# Reading a nanobody interface with the IS66 accessory protein TnpB

The target is the bacterial IS66 family insertion sequence element accessory protein TnpB: MLITAPTRILVAREAVDFRKQIDGLAALCEVELRESPLDGTLFVFRNRRNTALKMLIWTHGGFLLLYKKLERGRFRWPEMSADRRRITSAELAALLEGIDLSRCRRLGRWNPKTGVESVRDTG

The starting binder is a nanobody (VHH): QVQLQESGGGLVQAGGSLRLSCAASERTVTIYSMGWYRQAPGKEREFVATISRDGKTNYADSVKGRFTISRDNAKNTVYLQMNSLKPEDTAVYYCAALVRYRGRFQAYWGQGTQVTVSS

Predicted complex (target, then binder):
Amino acid sequence: MLITAPTRILVAREAVDFRKQIDGLAALCEVELRESPLDGTLFVFRNRRNTALKMLIWTHGGFLLLYKKLERGRFRWPEMSADRRRITSAELAALLEGIDLSRCRRLGRWNPKTGVESVRDTG
Amino acid sequence: QVQLQESGGGLVQAGGSLRLSCAASERTVTIYSMGWYRQAPGKEREFVATISRDGKTNYADSVKGRFTISRDNAKNTVYLQMNSLKPEDTAVYYCAALVRYRGRFQAYWGQGTQVTVSS
Repeated sequence: MLITAPTRILVAREAVDFRKQIDGLAALCEVELRESPLDGTLFVFRNRRNTALKMLIWTHGGFLLLYKKLERGRFRWPEMSADRRRITSAELAALLEGIDLSRCRRLGRWNPKTGVESVRDTG
Repeated sequence: QVQLQESGGGLVQAGGSLRLSCAASERTVTIYSMGWYRQAPGKEREFVATISRDGKTNYADSVKGRFTISRDNAKNTVYLQMNSLKPEDTAVYYCAALVRYRGRFQAYWGQGTQVTVSS
């Protein structure tokens, strides 16, 4: 049941209609985000009210869809100019706990390990 | 209704090369991402390589520099060129594709093709 470590984590800027399930979210990745949903990326989506999020990942020959709904409060969605933003595992953990990523940086406590020269060309 | 058919598997000596192909049977569909996965005996199926409709590629670390994924959109076909093969590459190789058919998106799998690398 352990999720395999994703190759990267991408957060979508726009809210998504949560009536969409696996196939609808995979389509969003390809058509709207122009990213492959089959390469082991963990995709993170929010509903319009920021009260729930869904995560989609292709692993072990199938899609896994994770759904978290808050009983109280709202997720603090990251700011971004593009359709999606790459985040770290630590940033995802903070997002899932309702922490505002911009305030973490402003407090100077968070060391964003945005992979400086990401090692995508290692081979 | 959409079928993916792999070909090109076989037996090869270590250090050799093979080229896998996977073609979609239906020509009226739009094929987005395509990819290759493999499963060795007693192990879970693992990611090998993907290519998006726009040609963006991604590879598992274990195959980088040795394998090359490519596609021919006119033929709805994806290829995997496998060079410098090792016994550890022995597995059944599966093709997968994200397909839009009659307004619906769905992932399809091929039946698999055996690749055996002898030492």

Numbering runs sequentially along each chain and follows no antibody scheme. The site on the target includes a helix carrying D23, A27, E30 and V31, a loop running through R34, E35, S36, P37, L38 and D39, and the aromatic strand residues W58 and F63. The binder meets the helix and loop mainly with its three variable loops, CDR1 to CDR3, while its framework residues Y37 and W109 lie against target W58.

All structures and binding outcomes here are computational estimates, and none has been measured. Each variant is built on the best design so far, the incumbent, and compared with it.

## CDR3 at the aromatic patch

The first variant carries A107P in CDR3, and the predicted effect is positive. Binder A107 touches target W58, whereas proline reaches both W58 and F63. Its nonpolar ring plausibly helps this part of CDR3 settle against the aromatic side chains. The variant becomes the incumbent.

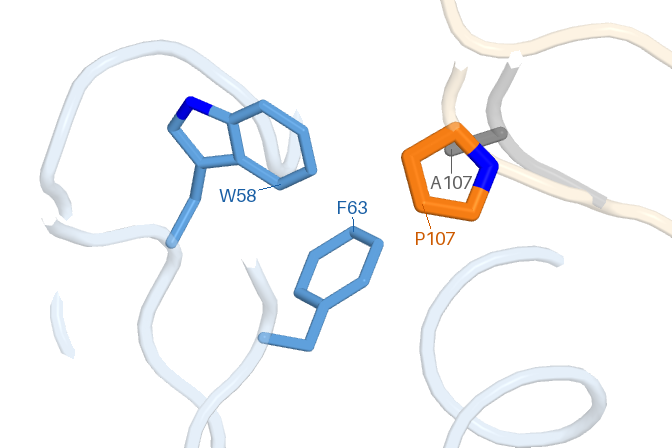
A107P beside target W58 and F63, with the old side chain in gray, the new one in orange and target residues in blue. Each close-up shows one of several predicted models, with close polar atoms joined by dashes; the text goes by what most predictions agree on, which may be fewer bonds.

## The CDRs around target E30 and L38

Y32R and S33K in CDR1, together with K56R in CDR2, make the design far less likely to bind, by the model. In the incumbent, binder Y32 rests against target E30, and binder K56 forms a salt bridge with target E35. Binder S33 hydrogen bonds to target E30 and S36 and touches L38. Positive charges might seem suited to this acidic region, yet the variant cannot be placed reliably on the target. No single edit can be blamed, and none is kept.

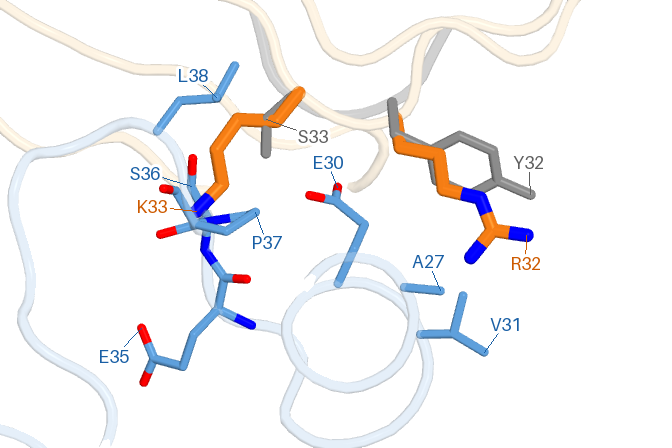
S33K and Y32R, laid onto the earlier design's pose, near target E30, S36 and L38.

The next variant combines S33K with S52D in CDR2 and R104K in CDR3, and is predicted to be very harmful. Besides replacing the hydrogen-bonding serine, it puts an acid where binder S52 grazes target E30, and it alters binder R104, the salt-bridge partner of target D23. Crowding and charge repulsion are both possible, but there is no dependable bound structure to tell them apart. The incumbent stays.

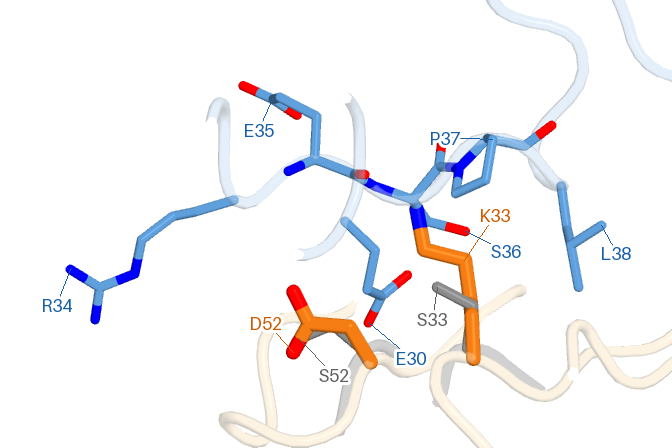
S33K and S52D, laid onto the earlier design's pose, near target E30, E35 and S36.

For Y32S, S33Y and S52T together, the predicted effect is strongly negative. All three binder positions lie near target E30, and the CDR1 edits exchange the places of a large and a small side chain. The model finds no convincing complex, which suggests that the placement of bulk matters even when a loop's composition is unchanged. The set is discarded.

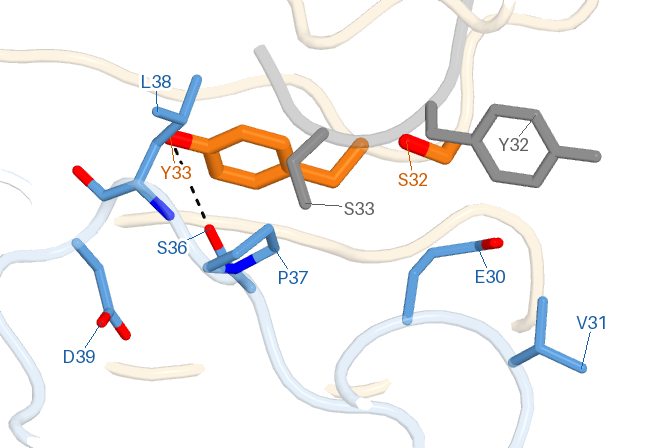
S33Y and Y32S with target E30, V31, S36 and L38.

A96M, at the base of CDR3, leaves the design much less likely to bind, by the model. Binder A96 has no consistent target contact in the incumbent, so lost contacts do not explain why the modelled complex becomes uncertain. The longer methionine may crowd neighbouring side chains. Alanine is retained.

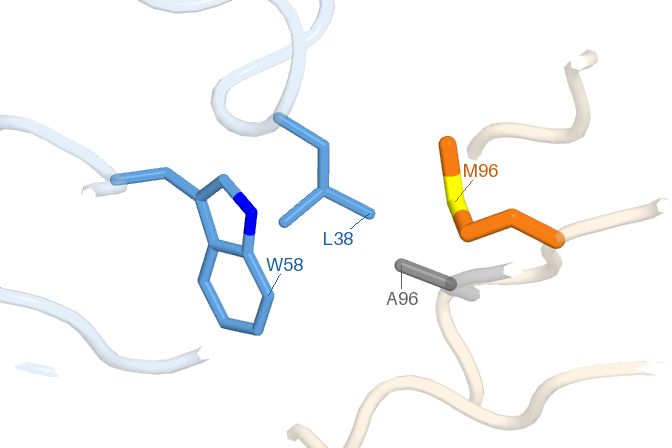
A96M with target L38 and W58.

In CDR2, R53G is predicted to be harmless, though it brings no gain. Binder R53 hydrogen bonds to target E30 through its backbone, and glycine does the same, which probably explains why the side chain is dispensable. Elsewhere, binder F105 loses its contact with target V31. The incumbent keeps R53.

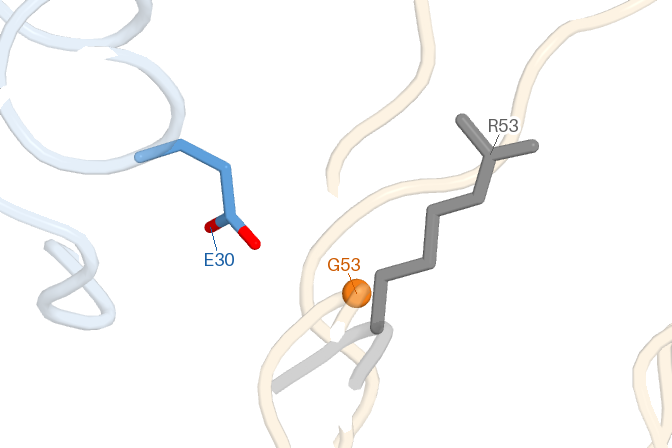
R53G beside target E30.

S33Y on its own has a strongly negative predicted effect. Binder S33 bonds to target E30 through both backbone and side chain, and its hydroxyl also reaches target S36. With tyrosine, no trustworthy binding arrangement emerges. Tyrosine has a hydroxyl too, but carries it beyond a large ring, so the likely problem is lack of room. That would also fit the earlier variants with lysine or tyrosine here, although their other edits may have contributed. Serine stays.

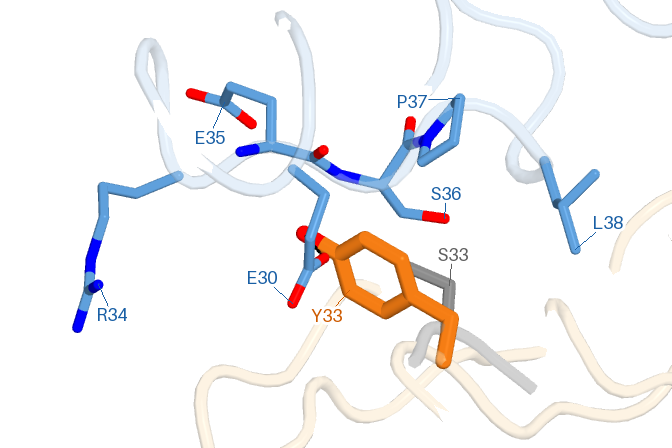
S33Y with target E30 and the loop from R34 to L38.

The CDR2 edit T50Y is predicted to be severely harmful. Binder T50 lies against target L38 and D39, and the tyrosine variant has no well-defined position on the target. A short side chain probably lets the target loop approach closely, where an aromatic ring would hold it away. The edit is dropped.

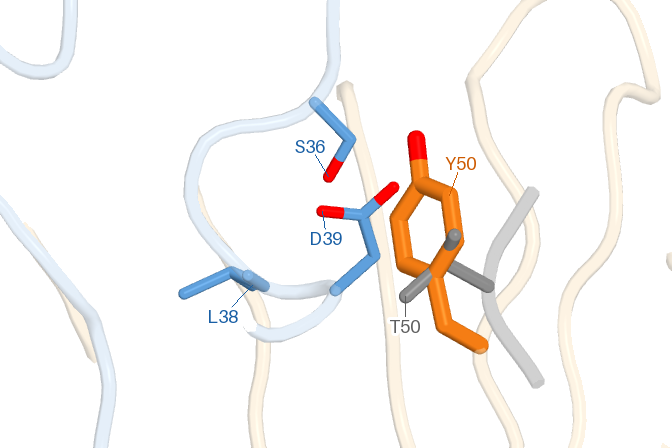
T50Y with target S36, L38 and D39.

With Y32D in CDR1, the design is less likely to bind, by the model. Aspartate still touches target E30, as tyrosine does, but now two negative charges sit close together, and repulsion is a reasonable explanation. There are also distant changes: binder W109 gains a hydrogen bond to the backbone of target G61, and binder F105 loses contact with target V31. The incumbent is unchanged.

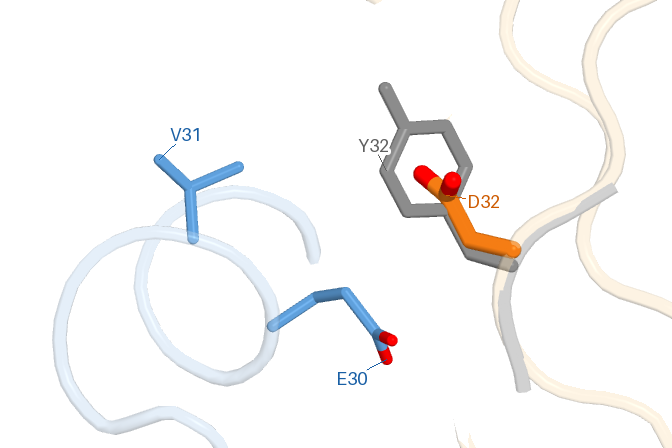
Y32D beside target E30 and V31.

Y32F, S52L and L98K place an edit in each CDR, and their predicted effect is strongly negative. In the incumbent, binder Y32 and S52 lie by target E30, while binder L98 sits against the nonpolar target residues A26, P37 and L38. Burying a lysine charge there would probably be costly. However, the variant yields no reliable complex, and the edits are not tested separately. None is carried forward.

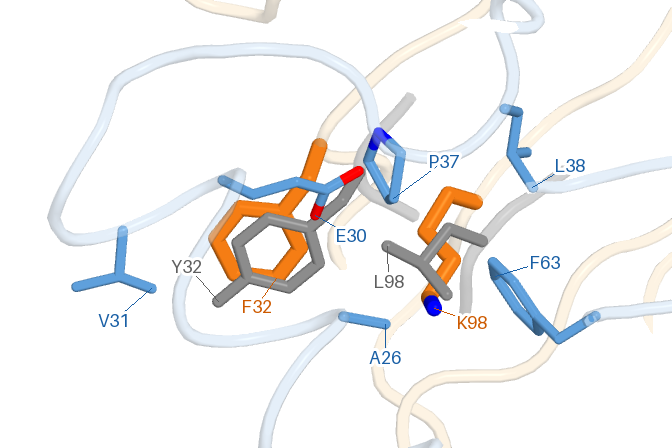
L98K and Y32F with target A26, E30, P37 and L38.

## CDR2 along the target loop

S52T alone is predicted to be helpful. Binder S52 only brushes target E30, whereas threonine rests against target S36. The added methyl group may fill a small gap while the side chain stays compact and polar. This variant becomes the incumbent. The same edit appeared earlier alongside Y32S and S33Y, which shows how an unfavorable combination can hide a useful change.

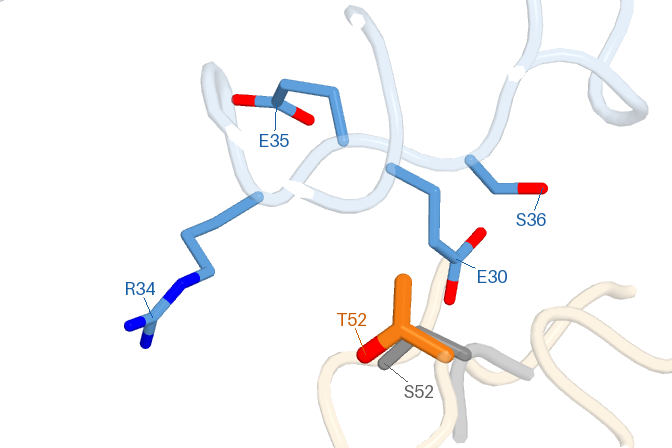
S52T with target E30, R34, E35 and S36.

For D54E, the predicted effect is neutral. Binder D54 forms a salt bridge with target R34, while the longer glutamate finds no lasting partner. The bridge therefore seems to contribute little, as is common for charge pairs exposed to water. The incumbent retains D54.

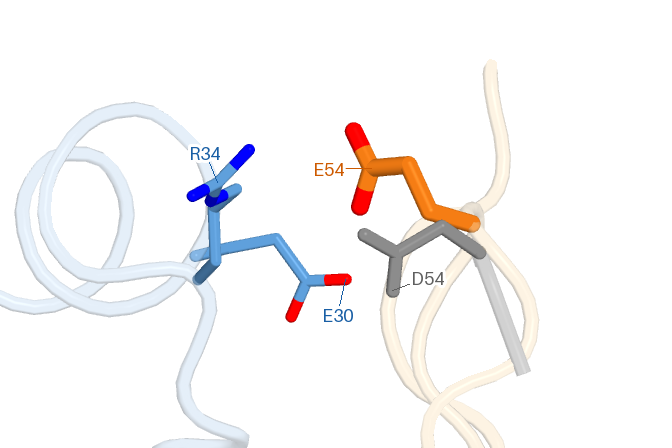
D54E near target E30 and R34.

N58R makes the design more likely to bind, by the model. Binder N58 hydrogen bonds to target D39. Arginine forms a salt bridge with that residue, hydrogen bonds to target T7 and lies against target R8. Approaching R8 brings like charges together, but the longer reach and the pairing with D39 appear to outweigh that cost. The new incumbent carries A107P, S52T and N58R.

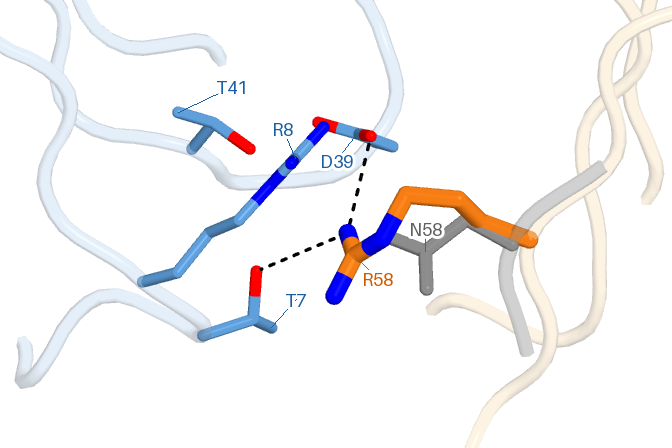
N58R with target T7, R8, D39 and T41.

## CDR1 and CDR3 across the helix and strands

Y32K and S33R in CDR1, with F105L in CDR3, are predicted to be highly harmful. The original CDR1 residues engage target E30, S36 and L38, and binder F105 covers target A27. After the edits, the model cannot settle on a bound arrangement. Arginine at binder position 33 fits the crowding explanation, though this variant does not isolate it. The incumbent stands.

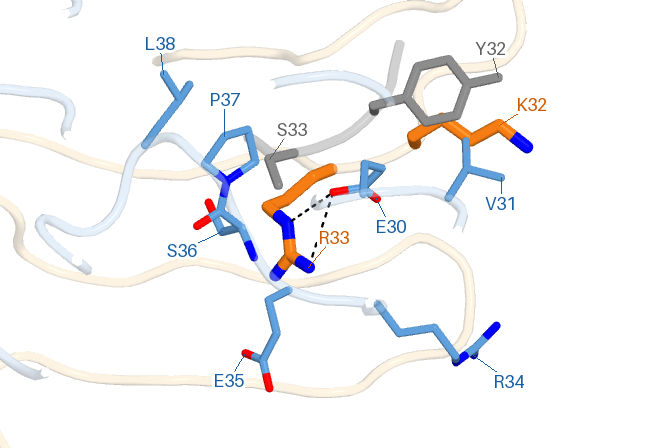
S33R and Y32K with target E30, V31, S36 and L38.

I31V in CDR1 comes with Q106R and P107A in CDR3, and the predicted effect is positive. Binder positions 31 and 106 make no persistent target contact before or after. The restored A107 touches both target W58 and F63, so proline is not required to reach F63 in this setting.

Other changes appear in the binder's framework. Y37 gains a hydrogen bond to the backbone of target G40, binder R45 meets target H60, and binder F47 meets target T7, while binder W109 loses contact with target G61. This suggests a small shift in how the nanobody sits, which cannot be credited to any one edit. All three are carried forward.

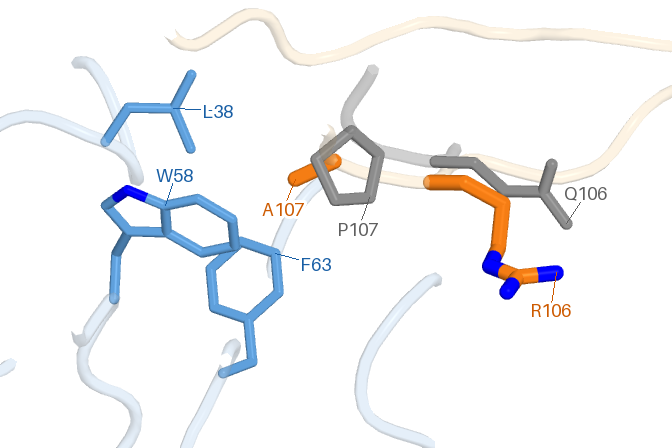
P107A and Q106R with target L38, W58 and F63.

## The interface as a whole

The best design overall is: QVQLQESGGGLVQAGGSLRLSCAASERTVTVYSMGWYRQAPGKEREFVATITRDGKTRYADSVKGRFTISRDNAKNTVYLQMNSLKPEDTAVYYCAALVRYRGRFRAYWGQGTQVTVSS

It differs from the start by I31V, S52T, N58R and Q106R. By the model, it is far more likely to bind than the starting nanobody, and its interface is predicted with confidence.

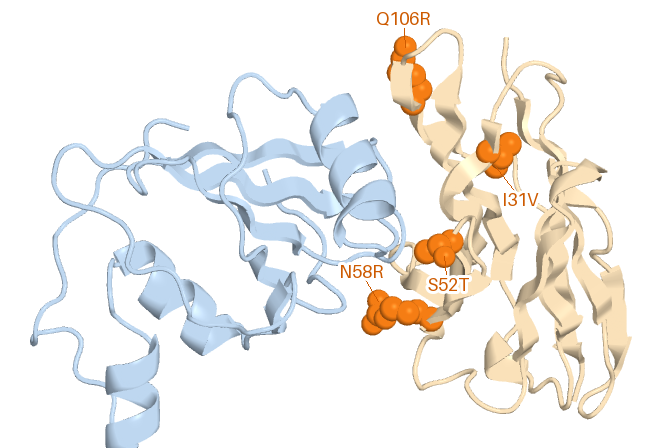
The final complex, with the target in pale blue, the binder in pale orange and the side chains that differ from the start as orange spheres.

The predictions favor small binder side chains where the target's helix meets its loop. That means serine at 33 to hydrogen bond with target E30 and S36, threonine at 50 against target L38 and D39, and threonine at 52 against target S36. At binder position 58, they favor a long, positive side chain that can pair with target D39.

Around this center, the favored design keeps nonpolar and aromatic contacts. Binder L98 meets target P37 and L38, binder F105 meets target A27, and binder Y37, A96, A107 and W109 gather around target W58. Either alanine or proline can serve at binder position 107, and the side chains at 53 and 54 appear less important.

The predictions argue against bulk at binder positions 33, 50 and 96, and against a negative charge at 32 beside target E30. Every combination that puts a positive charge at binder position 32, 33 or 98 also fares poorly, although those charges are never tested alone. On this target, an opposite charge appears to help only where there is room for the side chain that carries it.